Client: A phenylalanine sits in a loop at this site, near a proline and a stretch of strands. How does a binder engage it? The target is a CENP-V/GFA domain-containing protein from a Gammaproteobacteria bacterium.

Target: MKKGRQRLAVFELPATGGCRCGRFRFSFDSKPFVAYTCHCRECRKLTGSAFLTCMHIPAESLTLLKGDPACDLRQTDSGNSLITYFCNRCGGNMYAKNSARPFVVTLHVGSLDKPEKVEVNAHIWLKQKLSWVEIPDGHRRFDESGDWLEDYKDDPSKYGE

Starting 84-residue minibinder: MLKKRDWTPPQALGVIEMKALQYIAKNQGRVSDEEVVARLREIARRVLAGSPRAAARPERVERGLREVQRELLPVLRQVRRRQQ

Computed backbone of the complex, before any changes:
């Protein structure tokens, strides 16, 4: 029974996105299996914004159509590696990969051509949320990372549900 | 830590890629292009030894490894530039 599966996207596939100036373009052909906002300090510093809006898709579903994005690769405190991809012309930050989730790419929803097609009803790291940001009633709220995210990080059989 | 599993070709390639990125990050990019390529092949051998489904598709895997290599070398060069 899949009654609890969150509906996360209503757009046609393949879908597209890119940076602000158009130098980097990408497509993807899978709906997300999670989508959320992250209010942690690192996400705020990465974006210069109150939060980052993320969605996860299988890494194999992402295709770079145009350009070679710049990247920032760092080792996390847990011993994992995080690589983020951005446009070195306009600064647009588009997606990331984390060695803890080798089958996943995290798309930054603001980089999609049709971000309004992504339904976001989960919010994480709310203990670091800026006070003026309101979370809609009925949405899922997590003070830290959401534990449902762990269900998908290393089990690719769950991505096609 | 990933649990050991019999990966499909794209899953195995994902594991291989991320382990190679970990190698680049751990060394802060202070490795040669040739060292990264050799390490990628070593990682691939180890991952494929545990992944019969991926190992059964050698042409698909080889094509994927060439793509991973092609993507890793620009990353290595960007990491080197940031160390200067």
């Amino acid at each position: 029974m899949k009654k609890g599966r969150q509906r996360l996207a209503v757009f046609e596939l393949p879908a597209t996105g890119g940076c602000r100036c158009g130098r980097f373009r990408f497509s993807f052909d899978s709906k997300p299996f999670v989508a959320y906002t992250c209010h942690c300090r690192e996400c705020r510093k990465l974006t210069g914004s109150a939060f980052l809006t993320c969605m996860h898709i299988p890494a194999e579903s992402l295709t770079l159509l145009k350009g070679d994005p710049a990247c920032d690769l760092r080792q996390t405190d847990s011993g994992n590696s995080l690589i983020t991809y951005f446009c070195n012309r306009c600064g647009g930050n588009m997606y990331a990969k984390n060695s803890a989730r080798p089958f996943v790419v995290t798309l930054h929803v603001g980089s999609l051509d049709k971000p309004e097609k992504v339904e976001v009803n989960a919010h994480i790291w709310l203990k670091q949320k800026l006070s003026w940001v309101e979370i809609p009633d009925g949405h899922r709220r997590f003070d830290e990372s959401g534990d449902w995210l762990e269900d998908y990080k290393d089990d690719p059989s769950k991505y096609g549900e | 830590m990933l649990k050991k599993r019999d990966w499909t070709p794209p899953q195995a390639l994902g594991v291989i890629e991320m382990k190679a990125l970990q190698y680049i990050a751990k060394n802060q990019g202070r490795v040669s292009d040739e060292e990264v390529v050799a390490r990628l092949r070593e990682i691939a051998r180890r991952v494929l030894a545990g992944s019969p489904r991926a190992a059964a598709r050698p042409e698909r895997v080889e094509r994927g490894l060439r793509e991973v290599q092609r993507e890793l070398l620009p990353v290595l060069r960007q990491v080197r530039r940031r160390q200067q």

Consultant: That residue is the target's Phe103, met by the binder's Trp7, Gln11 and Val15. The binder's first and fourth helices also lie against the target's strands, around Leu73 and Ile83. Every structure and binding effect here is computed, not measured.

Client: Each candidate mutates the parent, the best binder so far. Ile24, in the first helix, rests on the target's Leu73. With Ile24→Ala, does the binder become less sticky?

Consultant: Yes, it is predicted to be less sticky. Alanine makes no steady contact, probably being too short to reach the leucine. The binder's Glu71 picks up the target's Tyr85 and Lys97, but that doesn't make up the loss.

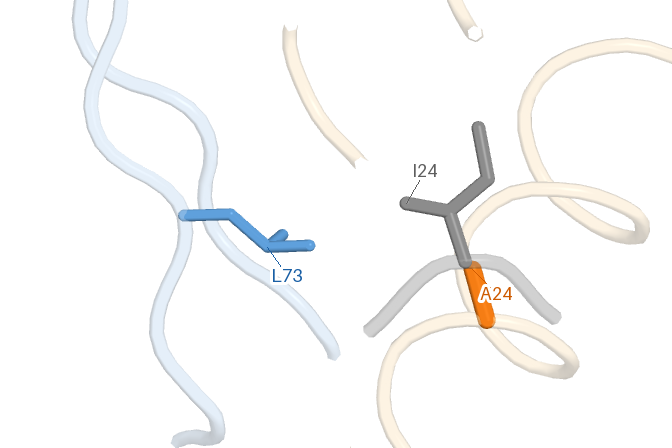
Ile24→Ala near the target's Leu73, with the old side chain gray, the new one orange and target residues blue. Only one of the repeated predictions is pictured each time, with dashes for its possible hydrogen bonds; only those that persist from model to model count as bonds in the text.

Client: Glu17, in the same helix, forms a salt bridge with the target's Lys97. True or false: Glu17→Phe binds less tightly than the parent.

Consultant: False; predicted binding is tighter, and this becomes the parent. The ring lies against Lys97, and the binder's Glu71 hydrogen-bonds to the target's Tyr85. Lysine has a long hydrocarbon stem, and covering it may be worth more than an exposed charge pair.

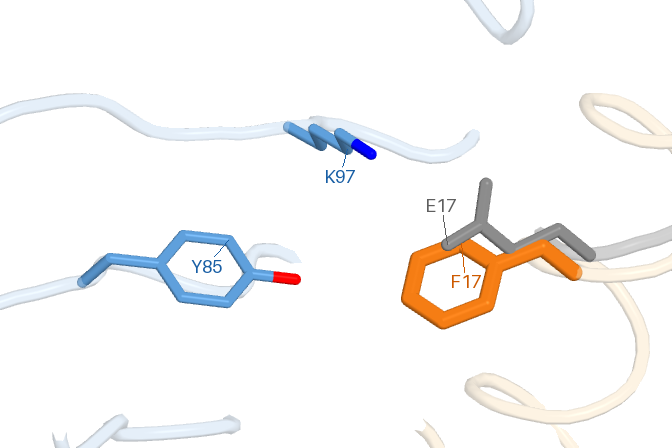
Glu17→Phe with the target's Tyr85 and Lys97.

Client: Val15 touches the target's Pro102 and Phe103, while Arg70, in the fourth helix, has no lasting contact. Does Val15→Ala/Arg70→Trp hold on more tightly?

Consultant: Seemingly not; its modelled grip loosens. Ala15 keeps Phe103 but loses Pro102, and Trp70 finds no steady partner. Thinner cover on the loop is a plausible cause, though either mutation could contribute.

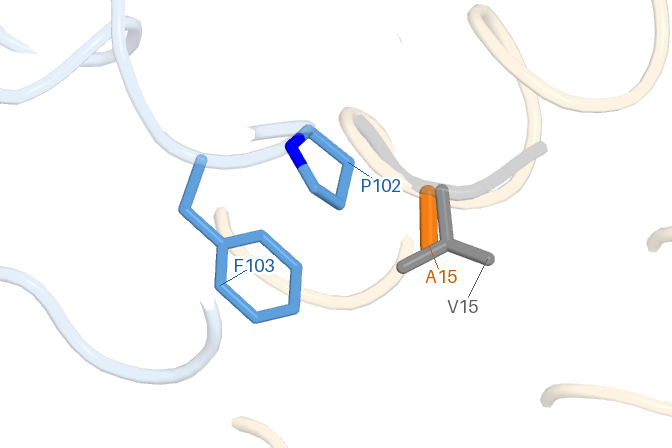
Val15→Ala with the target's Pro102 and Phe103.

Client: Phe17 lies against the target's Lys97. Does Phe17→Gln improve binding, or is it a liability?

Consultant: It's a predicted liability. Glutamine hydrogen-bonds to Lys97, while the binder's Glu71 loses its bond to the target's Tyr85. Both polar residues trail phenylalanine, which suggests that nonpolar bulk suits this position.

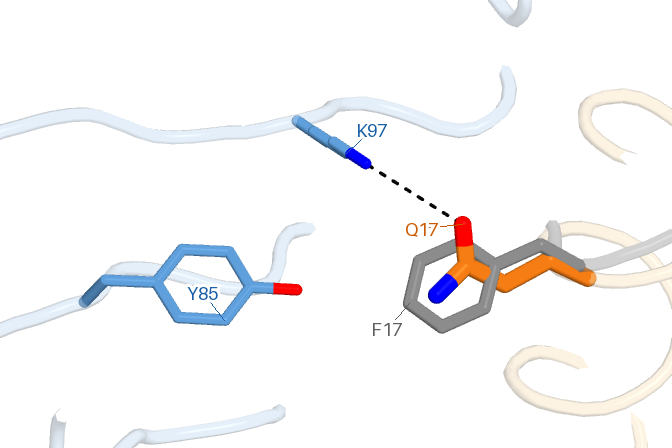
Phe17→Gln with the target's Tyr85 and Lys97.

Client: Gln22, in the first helix, hydrogen-bonds to the target's Ser99, and Gln78, in the fourth, to the backbone of its Cys71. With Gln22→Glu/Gln78→Glu, would the complex be more or less stable?

Consultant: Far less stable in the prediction, with no reliable binding arrangement emerging. Both positions trade a hydrogen-bond donor for a negative charge, but without a trustworthy structure the cause stays open.

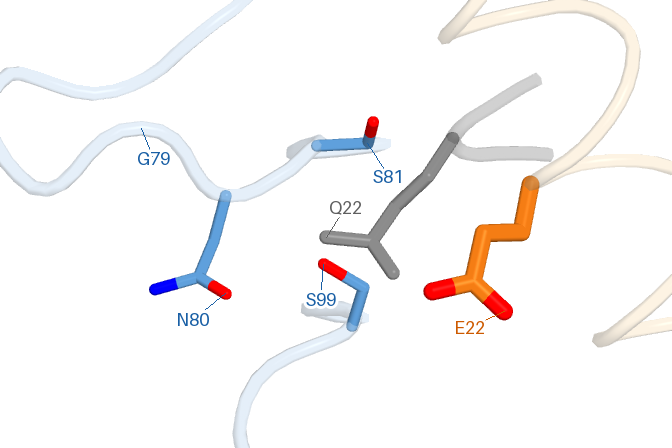
Gln22→Glu with the target's Gly79, Asn80, Ser81 and Ser99.

Client: Gln78 also leans on the target's Cys71, besides bonding to its backbone. Does Gln78→Trp alone make the binder less sticky?

Consultant: Yes, less sticky, as computed. Tryptophan retains a backbone bond and reaches the target's Ala70 too, so the contacts don't explain the decline.

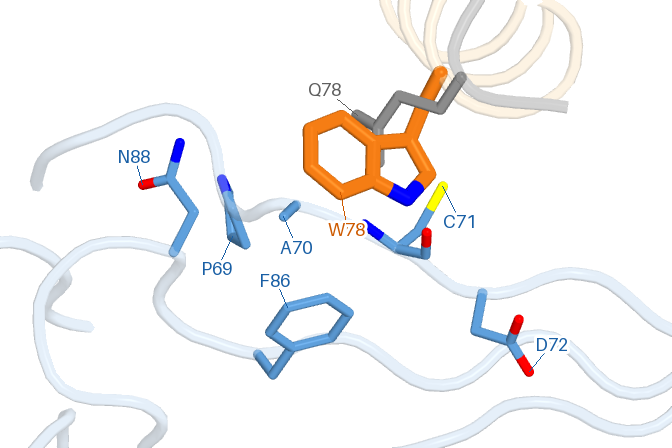
Gln78→Trp with the target's Ala70, Cys71 and nearby residues.

Client: Arg5, in the opening loop, forms a salt bridge with the target's Asp155, and Gln11 touches its Phe103 and Pro156. True or false: Arg5→Trp/Gln11→Phe binds less tightly.

Consultant: True, and the predicted drop is large. Trp5 sits against the target's Asp155 and Pro156 and bonds to its Asp154 backbone, while Phe11 adds its Tyr159. But the salt bridge goes, and the binder's Trp7 leaves Phe103. The new rings may crowd out the existing one, though their effects can't be separated.

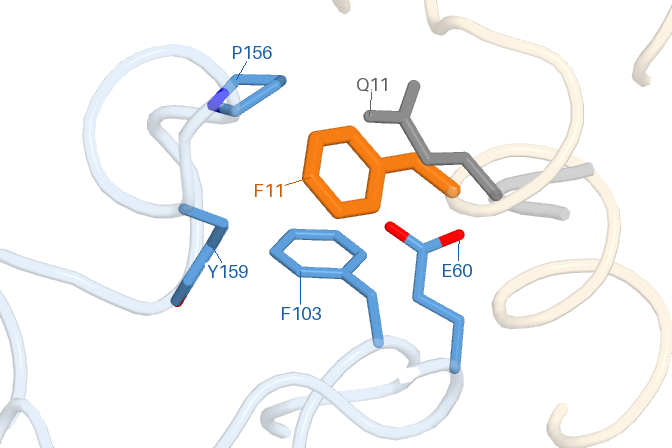
Gln11→Phe with the target's Glu60, Phe103, Pro156 and Tyr159.

Client: Leu21, in the first helix, nestles against the target's Leu73 and Ile83. Does Leu21→Arg hold on more tightly?

Consultant: Seemingly not; the computed grip loosens. Arginine hydrogen-bonds to the target's Ser81 and touches its Ile83 and Ser99, but leaves Leu73. The binder shifts, and its Met18 loses the target's Lys97 and Asn98. A long, charged side chain probably fits this greasy spot poorly.

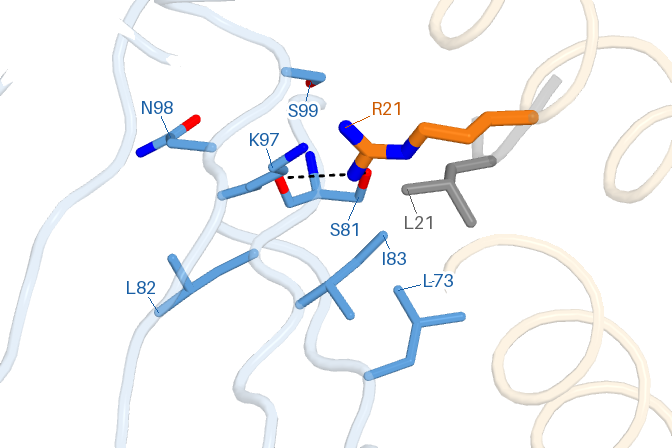
Leu21→Arg with the target's Leu73, Ser81, Ile83, Ser99 and neighbors.

Client: And Leu21→Tyr, replacing the same contacts with Leu73 and Ile83: improvement or liability?

Consultant: A severe predicted liability, leaving no dependable model of the complex. Perhaps a rigid ring with a polar tip cannot fit where leucine does.

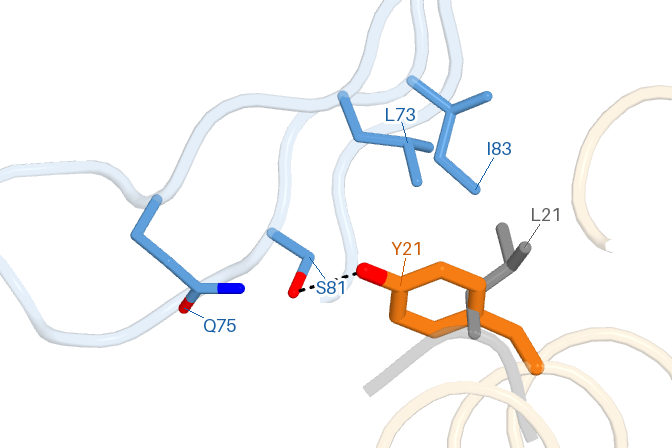
Leu21→Tyr with the target's Leu73, Gln75, Ser81 and Ile83.

Client: Gly14 only grazes the target's Pro102, and Val15 meets both Pro102 and Phe103. Would Gly14→Ala/Val15→Tyr make the complex more or less stable?

Consultant: More stable by prediction, so both mutations join the parent. Tyr15 lies against the same loop residues, and Ala14 just brushes the target's Ala59 and Pro102. A ring may cover the loop better, and alanine generally steadies a helix more than glycine. Either or both could be responsible.

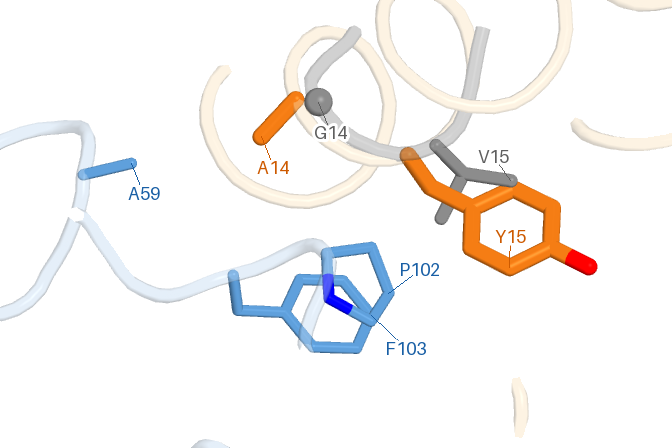
Gly14→Ala/Val15→Tyr with the target's Ala59, Pro102 and Phe103.

Client: The binder's Val75, in the fourth helix, contacts the target's Cys71 and Ile83. Is Val75→Met less sticky?

Consultant: Yes, the prediction is less sticky. Methionine keeps those partners and adds the target's Tyr85, but the binder's Ile24 comes off Leu73. The longer chain may disturb how the helices sit together on the strands.

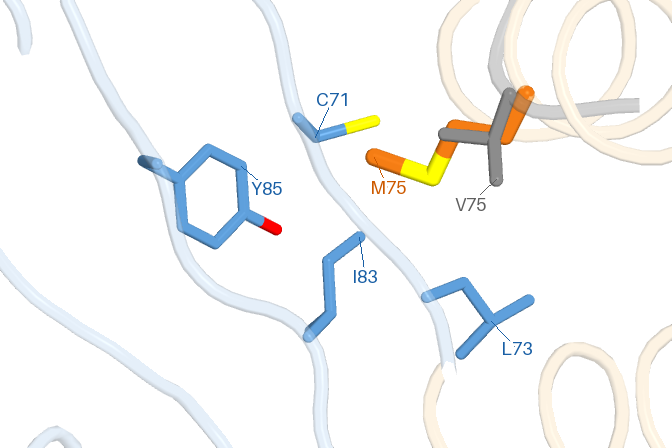
Val75→Met with the target's Cys71, Leu73, Ile83 and Tyr85.

Client: True or false: Leu21→Gly, removing the side chain that meets the target's Leu73 and Ile83, binds less tightly.

Consultant: True, weaker binding is expected. Glycine hardly reaches the target's Leu73 and Ser81, and the binder's Gln78 loses its backbone bond. With arginine and tyrosine also falling short, this spot appears to want a medium-sized nonpolar side chain.

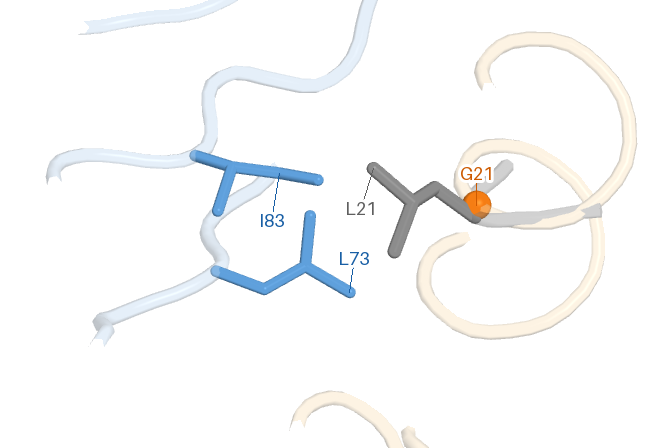
Leu21→Gly with the target's Leu73 and Ile83.

Client: Ala14 brushes the target's Ala59 and Pro102, and Lys26 skims its Gln75. Does Ala14→Pro/Lys26→Glu hold on more tightly?

Consultant: Seemingly not; the modelled grip is much looser. Pro14 presses on Ala59, and Glu26 still only skims Gln75. Proline lacks the backbone hydrogen a helix needs and may distort it, but the charge reversal could matter too.

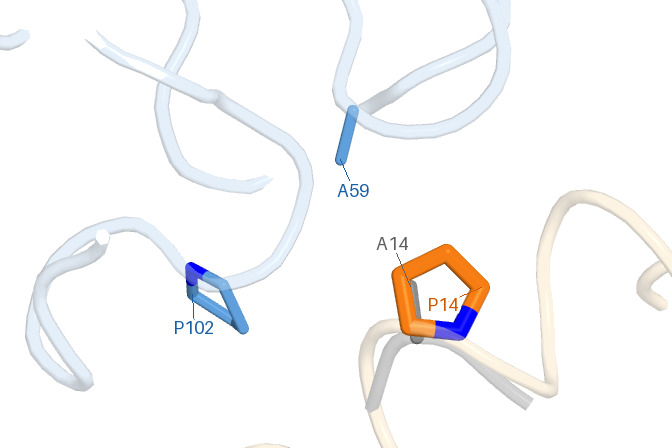
Ala14→Pro with the target's Ala59 and Pro102.

Client: Gln11 touches the target's Phe103 and Pro156, and Ala25 its Leu73. Does Gln11→Asn/Ala25→Glu help, or is it a liability?

Consultant: Neither; it's about neutral in the prediction, and the parent stays. Asn11 keeps the same partners. Glu25 spreads across the target's Leu73, Arg74 and Gln75 and hydrogen-bonds to its Ser81. The cost of drawing a charge out of water might cancel those gains, or the mutations might offset each other.

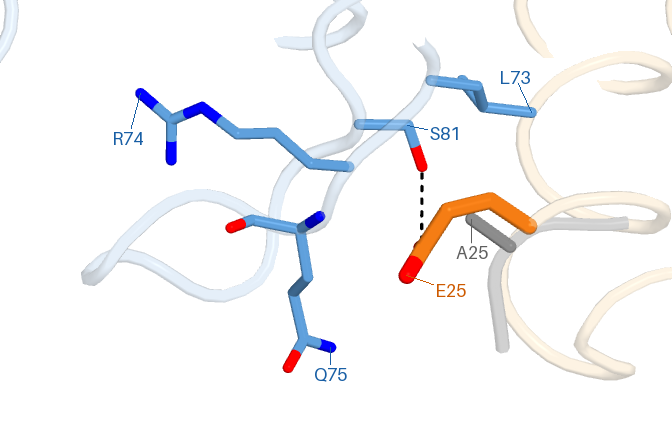
Ala25→Glu with the target's Leu73, Arg74, Gln75 and Ser81.

Client: Tyr15 covers the target's Pro102 and Phe103. Would Tyr15→Phe leave the complex more or less stable?

Consultant: About equally stable, as modelled, so tyrosine stays. Phenylalanine covers the same residues, which suggests the hydroxyl adds little.

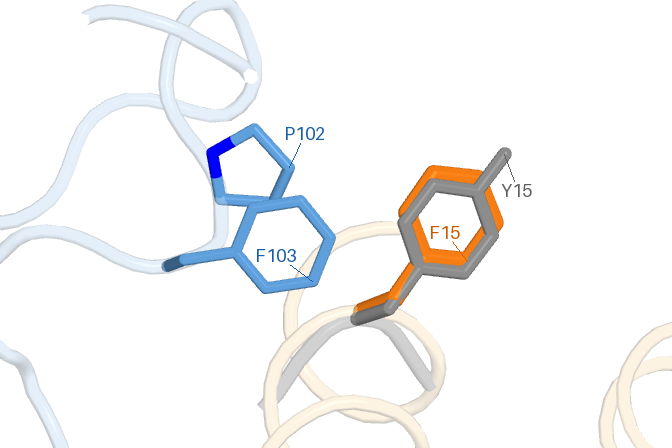
Tyr15→Phe with the target's Pro102 and Phe103.

Client: Gln22 rests on the target's Ser99 and hydrogen-bonds to it. With Gln22→Asp, does the binder become less sticky?

Consultant: No, it is predicted to become stickier, and this is the new parent. Aspartate bonds to Ser99 and also to the side chain and backbone of the target's Ser81, although the binder's Phe17 slips off Lys97. The short side chain seems to place its carboxylate just where these donors converge.

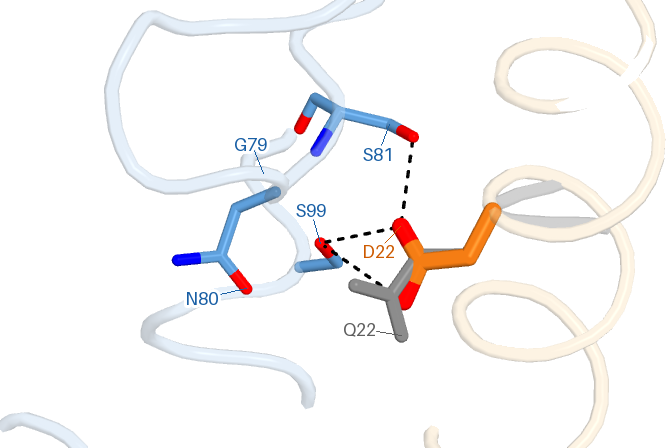
Gln22→Asp with the target's Gly79, Asn80, Ser81 and Ser99.

Client: Trp7 lies on the target's Phe103, and Asp22 links its Ser81 and Ser99. True or false: Trp7→Tyr/Asp22→Glu binds less tightly.

Consultant: True, far less tightly by prediction. Tyr7 still meets Phe103, while Glu22 keeps Ser99 but loses Ser81. Glutamate may simply be too long, which would fit the earlier candidate carrying it, but both times another mutation shares the suspicion.

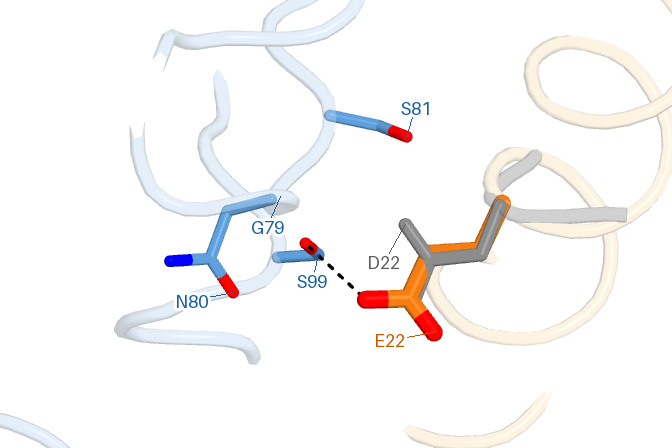
Asp22→Glu with the target's Gly79, Asn80, Ser81 and Ser99.

Client: Which design comes out best overall?

Consultant: The one carrying Gly14→Ala/Val15→Tyr/Glu17→Phe/Gln22→Asp. It is predicted to bind far better than the starting design, with a confidently modelled interface.

Final sequence: MLKKRDWTPPQALAYIFMKALDYIAKNQGRVSDEEVVARLREIARRVLAGSPRAAARPERVERGLREVQRELLPVLRQVRRRQQ

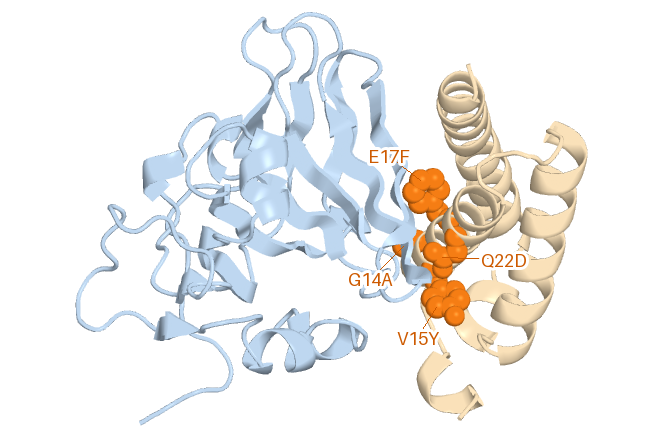
The whole final complex, with the target pale blue, the binder pale orange and side chains that differ from the start as orange spheres.

Client: So what does this target want from a binder?

Consultant: The predictions favor two nonpolar patches with a precise polar anchor. On the target's Leu73 and Ile83, they favor compact aliphatic side chains: the binder's Leu21, Ile24 and Val75, alongside Ala25 and Val79. Around the target's Pro102 and Phe103, the best design uses Trp7, Gln11, Met18 and a ring at 15, either tyrosine or phenylalanine, next to Ala14. The anchor is the binder's Asp22, bridging the target's Ser81 and Ser99, with further hydrogen bonds from its Glu71 to the target's Tyr85 and its Gln78 to the target's Cys71 backbone. Phenylalanine is favored at 17, though it has no steady contact in the final model.

They disfavor shrinking binder positions 21 or 24, putting arginine or tyrosine at 21, and adding bulk at 75 or 78. Proline at 14, glutamate at 22 and extra rings at 5 and 11 are suspect, though seen only in paired mutations. More contacts alone don't bring better predicted binding; side chains of the right length and shape appear to matter more.